# Fitting a nanobody to a MoaD/ThiS protein

A phenylalanine follows two prolines near the C-terminus of our target, a MoaD/ThiS family protein from Kocuria. Its ring belongs to a site that also offers a greasy stretch of strand and several charged side chains.

The target: MTVHYFAAAKAARGVETEELDISDLGNGSPTTLADVLAHLGSAHTEGRASGKTLTEVFARCTFLVDGTSSRREDAVPSTGRLDIMPPFAGG

The starting nanobody: QVQLQESGGGLVQAGGSLRLSCAASGTISSILGMGWYRQAPGKEREFVAAIDSDGSIAYADSVKGRFTISRDNAKNTVYLQMNSLKPEDTAVYYCAVEILDPEIDEFLFYWGQGTQVTVSS

Co-folded model of the target and the binder:
Amino acid sequence: MTVHYFAAAKAARGVETEELDISDLGNGSPTTLADVLAHLGSAHTEGRASGKTLTEVFARCTFLVDGTSSRREDAVPSTGRLDIMPPFAGG
Amino acid sequence: QVQLQESGGGLVQAGGSLRLSCAASGTISSILGMGWYRQAPGKEREFVAAIDSDGSIAYADSVKGRFTISRDNAKNTVYLQMNSLKPEDTAVYYCAVEILDPEIDEFLFYWGQGTQVTVSS
């Protein structure tokens, strides 16, 4: 799948996009968004943006899978697009 | 402090078009991205479109092919061109901005006051 980083998430990761093979991240079960985020956070631990790690920035982000807001427990496709977006403010 | 001013909302017939504008002012030297969200009565606020400082763009699936986000960096302004409008697009549309505040080294997120878009059948 293709991962697109926006705004603060881009600053924290240091790239605009990356290709990610998620086929084994679910450990035999369908890969979830939580599995993807855990993998990315463990693979990129430097505090790039204002001393914030990617994992710390993810805590405040909203995520679109193929343009649809997704929860961490939702399954994600092996082919598709993940957008890591600024936070939604509830209102 | 950042202030956001939305404009361009209104009443339009289904199939019609509107163009929203949002100008950011104040302490804006470190804008990371800008975007549009919307909230219909009785529903949660939902993502519509965003563009970041590098020009990367995302759309909600429900608006792809009908809405176009663009920006004018010299004016710190984001635009949303809304075509082929449907009654279900009726909502208050909010501009949003994310900045890096260099004094406290934090990412901050600001909302505008919103502009009403009403699409009649």

The structures and binding effects here all come from computation, and none from experiment. Numbering runs sequentially along each chain, not by an antibody scheme. Each mutant is built on the working design, the best so far, and compared with it.

## CDR1 and the target's alanines

Problem. In the binder, Gly33 of CDR1 grazes target Ala7, Ile57 of CDR2 makes a backbone hydrogen bond to target Arg81, and Phe109 of CDR3 rests on target Pro86 and Pro87. Would G33I/I57D/F109M be expected to outcompete the starting design?

Solution. Yes, plausibly, and it becomes the working design. Ile33 packs against target Phe6, Ala7 and Pro86, while Asp57 and Met109 keep their predecessors' contacts. A few contacts with target Ala8 and Lys10 fade. Filling the space beside a glycine may explain the gain, but the mutations are not tested separately.

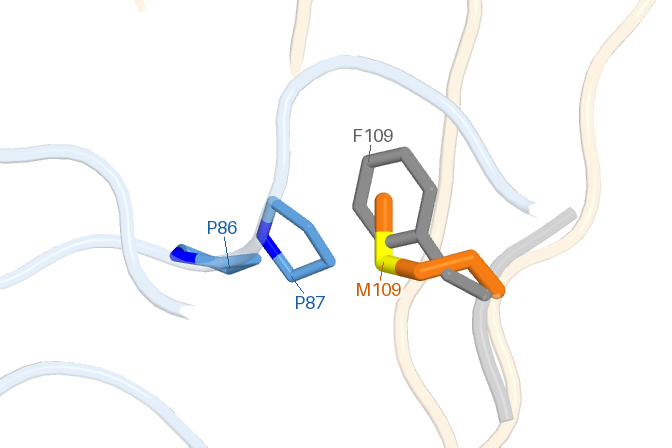
F109M beside target Pro86 and Pro87, with the old side chain gray, the new one orange and target residues blue. Dashes in these pictures mark polar contacts in a single prediction; some don't hold up in repeat predictions, and the text doesn't count them.

Problem. Binder Leu32 lies against target Ala7. Is L32T predicted to be a stronger or weaker binder?

Solution. Weaker. Thr32 still reaches Ala7, but CDR3 loses packing on target Lys52 and Pro86. A shorter, more polar side chain may seat the binder less well on this nonpolar spot.

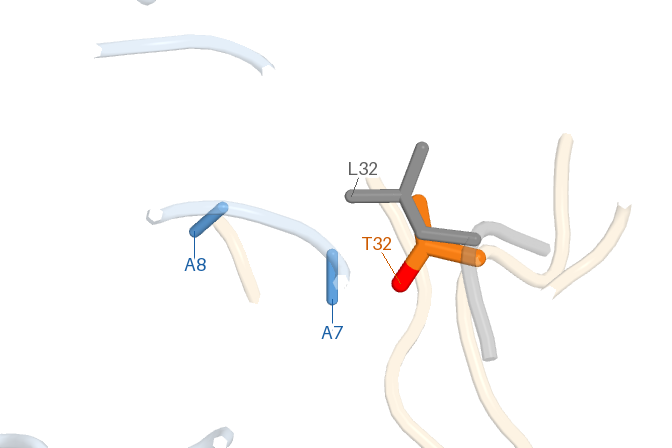
L32T near target Ala7 and Ala8.

## Around the target's Ser50 and strands

Problem. Binder Leu100, in CDR3, only brushes target Ser50. Can L100Q be regarded as beneficial for predicted binding?

Solution. No, it looks inconsequential, and Leu100 stays. Gln100 does hydrogen-bond to Ser50, but a bond at the rim probably just replaces one with water.

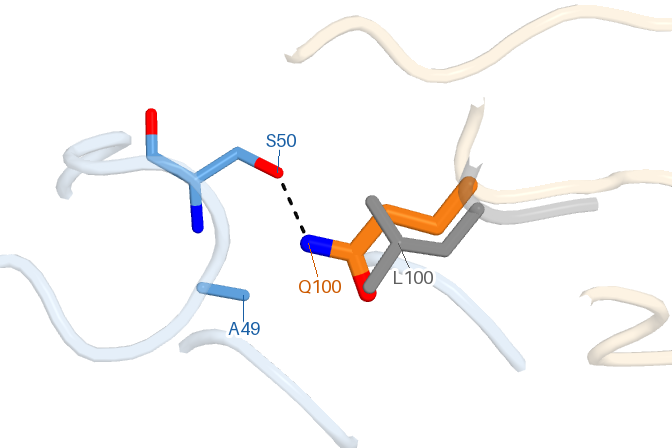
L100Q near target Ala49 and Ser50.

Problem. Binder Ala58, in CDR2, sits on target Phe6 and Met85, while Leu100 skims target Ser50. What happens to predicted binding with A58I/L100A?

Solution. It likely stays put, so neither mutation is kept. Ile58 extends its packing to target Leu64 and Asp83, Ala100 makes no lasting contact, and the binder gains packing on target Phe88 and Ala89. The backbone bond to target Arg81 goes, however, and gains and losses may cancel.

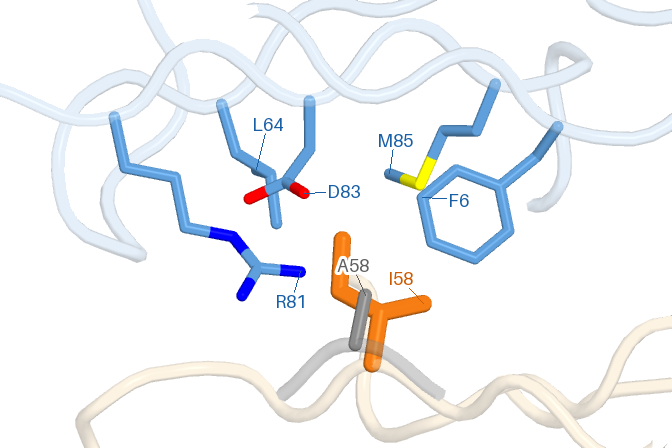
A58I among target Phe6, Leu64, Arg81, Asp83 and Met85.

## CDR2 beside Lys10 and Glu16

Problem. Binder Asp54 forms a salt bridge with target Lys10 but lies near the like charge of target Glu16. Binder Ser56 has only glancing contact with those residues and target Phe6. Does D54T/S56P make a better binder in the model?

Solution. Yes, it does, and both mutations are carried forward. Thr54 hydrogen-bonds to Lys10 and Glu16, while Pro56 just skims Phe6 and Glu16. A hydroxyl can both donate and accept, which suits a spot between opposite charges, and proline may stiffen the loop. Either could contribute, even though binder Asp52 now lies close to Glu16.

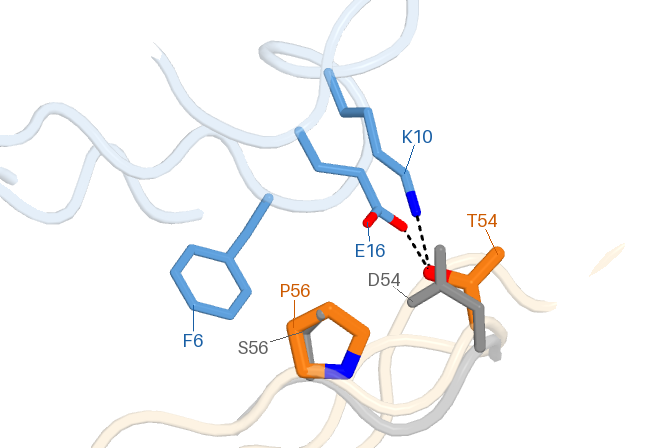
D54T/S56P beside target Phe6, Lys10 and Glu16.

Problem. Binder Asp52, near target Glu16, packs on target Phe6, bonds to the Ala7 backbone and pairs with Lys10. Binder Glu98, in CDR3, bonds to the target's Ala8 backbone, pairs with Arg60 and packs on Pro86. Is D52Q/E98D a predicted improvement or a regression?

Solution. A large regression, with no reliable placement of the binder. Removing one charge and shortening the reach of another may loosen both loops, though we cannot apportion the blame.

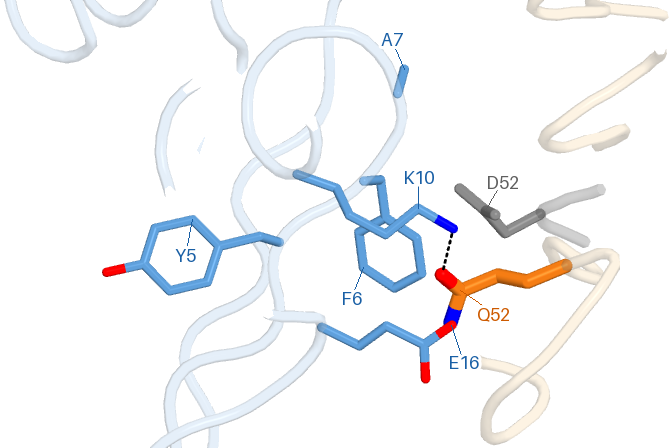
D52Q with target Tyr5, Phe6, Ala7, Lys10 and Glu16.

Problem. Binder Leu32 packs on target Ala7, Asp52 pairs with target Lys10, and Pro56 grazes target Phe6 and Glu16. Would L32S/D52Q/P56D be expected to outcompete the working design?

Solution. No, plausibly it would lose. Ser32 hardly reaches Ala7. Gln52 bonds to Glu16 and the target's Tyr5 and Ala7 backbone, but gives up the salt bridge. Asp56 bonds to target His4 while bringing negative charge beside Glu16. The Thr54 bond to Lys10 and the Glu98 pairing with target Arg60 also vanish. The new hydrogen bonds apparently cannot repay these losses.

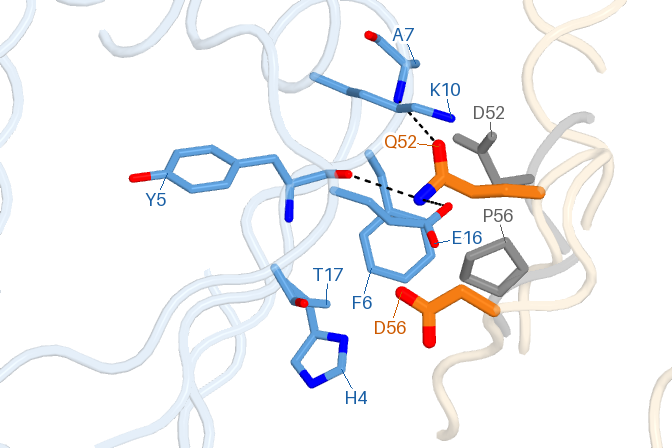
D52Q/P56D near target His4, Tyr5, Phe6, Ala7, Lys10 and Glu16.

Problem. Binder Asp52 holds target Phe6, Ala7 and Lys10, and Asp105 in CDR3 packs against and hydrogen-bonds to target Ser50. Is D52E/D105R predicted to be stronger or weaker?

Solution. Weaker. Glu52 retains those contacts, but Thr54 loses its bonds to target Lys10 and Glu16, and Arg105 scarcely meets Ser50. The longer acid may displace its neighbor, or arginine may be unwelcome near target Lys52 and Arg60.

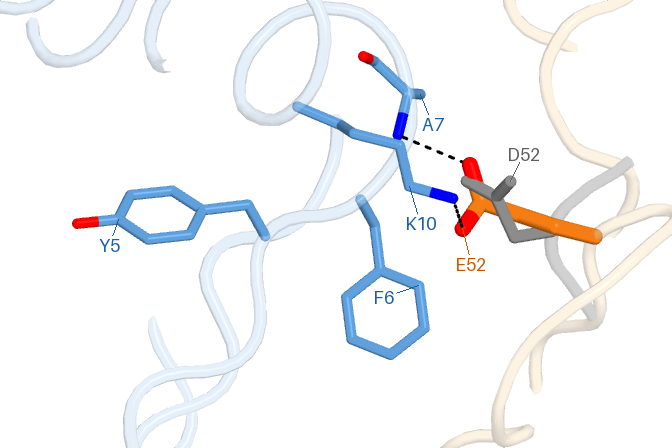
D52E beside target Tyr5, Phe6, Ala7 and Lys10.

## Between the target's Phe6 and Phe88

Problem. Binder Ala96, at the base of CDR3, has no stable contact with the target. Can A96I be regarded as beneficial for predicted binding?

Solution. No, it seems inconsequential and is not kept. Ile96 reaches target Phe88, but binder Tyr37 loses that ring and Glu98 loses its salt bridge to target Arg60. This looks like an even trade.

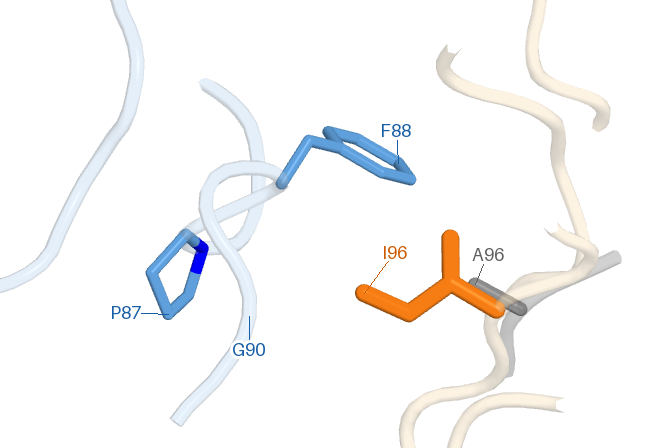
A96I near target Pro87, Phe88 and Gly90.

Problem. Binder Glu98 engages the target's Ala8 backbone, Arg60 and Pro86. What happens to predicted binding with E98M?

Solution. It likely goes down. The binder shifts, and Met98 lies on target Pro86, Pro87 and Phe88. New contacts form, including one with target Ala89, but CDR1 leaves target Ala7 and binder Phe47 leaves target Met85. Methionine cannot reproduce the carboxylate's polar bonds, which probably help position the binder.

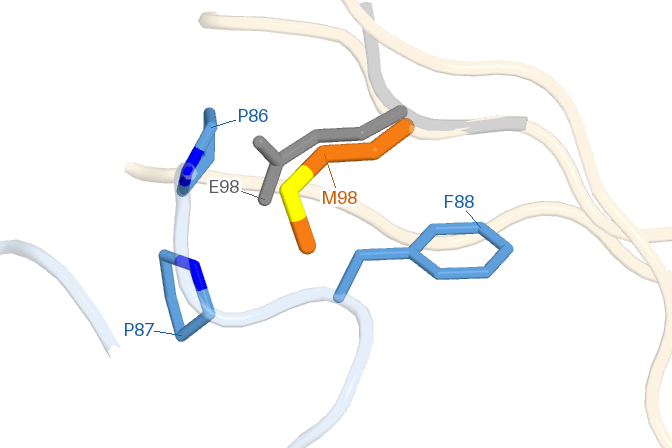
E98M with target Pro86, Pro87 and Phe88, the old binder overlaid on the new pose.

Problem. Binder Ile33 packs on target Phe6, Ala7 and Pro86, Asp52 pairs with target Lys10, and Leu100 brushes target Ser50. Does I33R/D52Y/L100R make a better binder in the model?

Solution. No, a far worse one, for which no dependable pose emerges. Arg33 would put a charge into a nonpolar patch, and Tyr52 would replace a salt bridge with a bulky ring. Both are plausible culprits, and a part for Arg100 cannot be excluded.

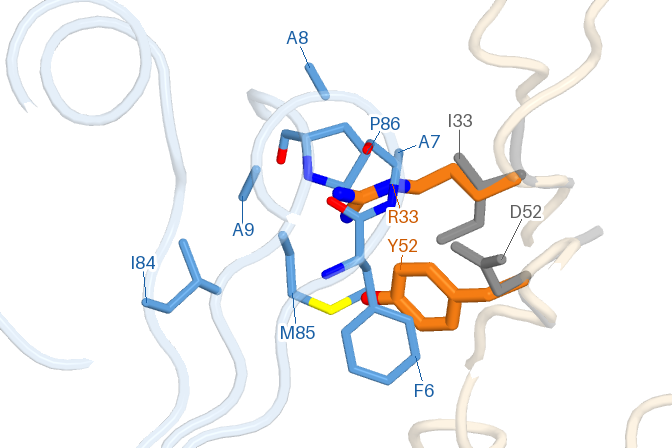
I33R and D52Y overlaid on the earlier design's pose, near target Phe6, Ala7, Ala8, Met85 and Pro86.

## The flanks of CDR2 and CDR3

Problem. Binder Asp57 reaches target Arg81 through a backbone hydrogen bond. Is D57T a predicted improvement or a regression?

Solution. An improvement, and it becomes the working design. Thr57 keeps the same bond, while binder Ala58 loses target Met85. Farther away, framework Tyr37 packs on target Ala89, and framework Arg45 and Trp111 bond to the backbone of target Ala89 and Phe88, respectively. Threonine favors extended backbone and may steady this strand, but its own contacts do not explain the gain.

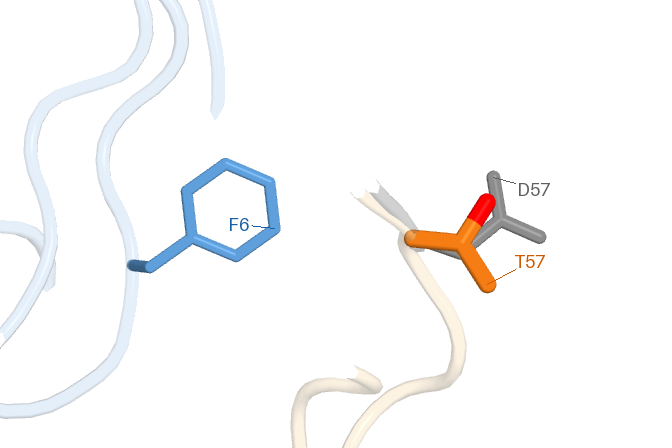
D57T with target Phe6.

Problem. Binder Glu106, in CDR3, forms a salt bridge with target Lys52. Would E106I be expected to outcompete the working design?

Solution. No, plausibly it would lose. Ile106 finds no lasting partner, and although some packing appears elsewhere, the Tyr37 and Arg45 contacts with target Ala89 disappear. The lost charge pair is the simplest explanation.

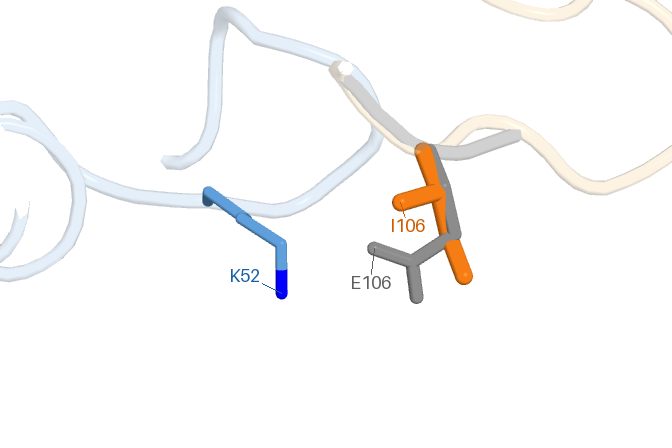
E106I beside target Lys52.

Problem. Binder Ser30, in CDR1, makes no persistent contact, Ala58 rests on target Phe6, and Glu106 pairs with target Lys52. Is S30R/A58Y/E106D predicted to be stronger or weaker?

Solution. Much weaker, and the binder cannot be placed with confidence. Tyrosine may overfill a space that tolerates isoleucine, and Asp106 may fall short of Lys52. No mutant separates these effects from that of Arg30.

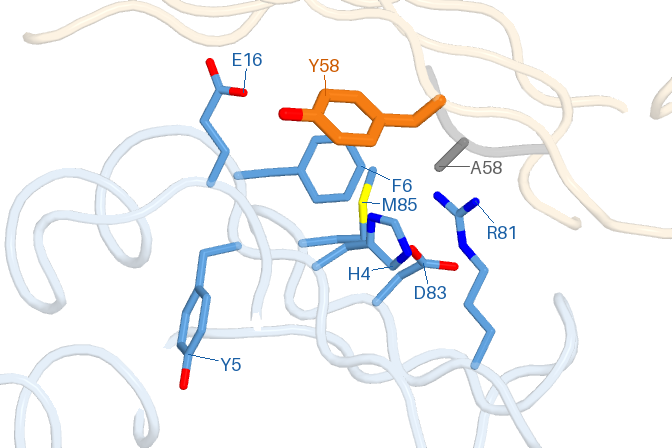
A58Y among target His4, Phe6, Glu16, Arg81, Asp83 and Met85.

Problem. In the working design, binder Glu98 bonds to the target's Ala8 backbone and packs on Pro86, while Asp105 bonds to target Ser50. Can E98R/D105T be regarded as beneficial for predicted binding?

Solution. No, it looks severely detrimental, leaving no credible pose. Arg98 would bring bulk and positive charge near target Arg60 while giving up a hydrogen-bond acceptor. That fits the result with E98M, though Thr105 may add to the damage.

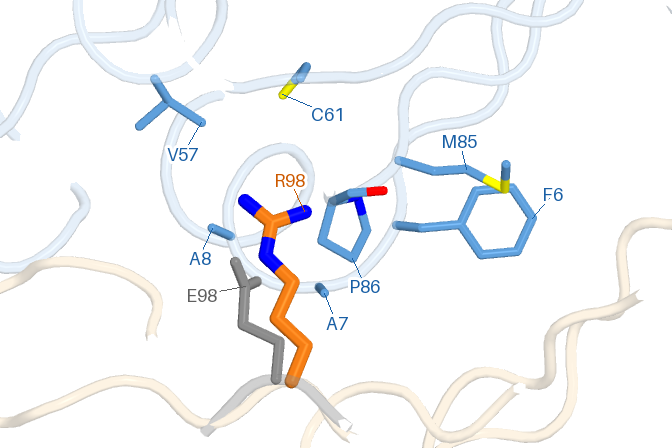
E98R overlaid on the earlier design's pose, near target Ala7, Ala8, Val57, Met85 and Pro86.

Problem. Binder Ile33 now packs on target Phe6, Ala7, Pro86 and Phe88, Ala58 lies on target Phe6, and Leu100 grazes target Ser50. What happens to predicted binding with I33M/A58T/L100S?

Solution. It likely goes up, and all three mutations are kept. Met33 covers the same residues, Ser100 remains peripheral, and Thr58 adds a hydrogen bond to target Asp83 while staying on Phe6. Binder Leu32 regains target Ala8, although the bonds to target Arg81 and Ser50 lapse. Threonine plausibly suits a spot between a ring and an acid, and flexible methionine may fit more snugly, but neither is tested alone.

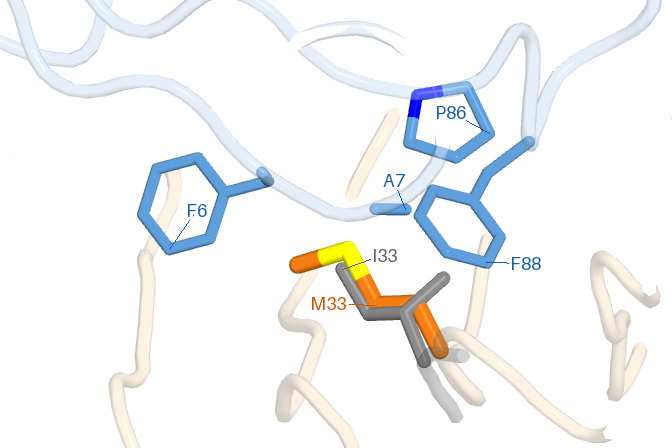
I33M against target Phe6, Ala7, Pro86 and Phe88.

## The whole interface

This last mutant is the best design overall. It is predicted to bind far better than the start, with a confidently modelled interface.

The final nanobody: QVQLQESGGGLVQAGGSLRLSCAASGTISSILMMGWYRQAPGKEREFVAAIDSTGPTTYADSVKGRFTISRDNAKNTVYLQMNSLKPEDTAVYYCAVEISDPEIDEFLMYWGQGTQVTVSS

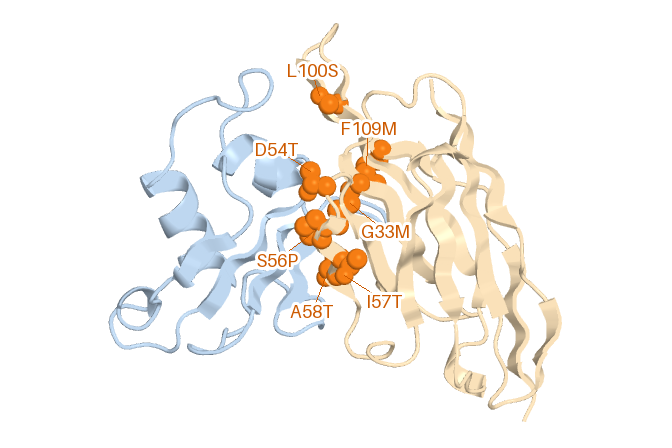
The final complex, with the target pale blue, the binder pale orange and side chains that differ from the start as orange spheres.

The predictions favor a nonpolar center. Binder Leu32 covers target Ala7 and Ala8, and methionine or isoleucine at 33 spans target Phe6, Pro86 and Phe88. Binder Tyr37, Phe47 and Met109 also gather around Phe88, while Phe107 rests on target Ala8, Ala49 and Lys52.

Around that center, they favor acids of the right reach: binder Asp52 for target Lys10 and the Ala7 backbone, Glu98 for target Arg60 and the Ala8 backbone, and Glu106 for target Lys52. The evidence is most direct for the glutamates, since position 52 never changes alone. Threonine is favored at binder 57, and appears in improved combinations at 54, between target Lys10 and Glu16, and at 58, beside target Asp83.

The predictions argue against shrinking Leu32 or making either glutamate hydrophobic. Less certainly, they warn against arginine at binder 33 or 98 and tyrosine at 52 or 58. Extra contacts from positions 96 and 100 bring no evident predicted gain.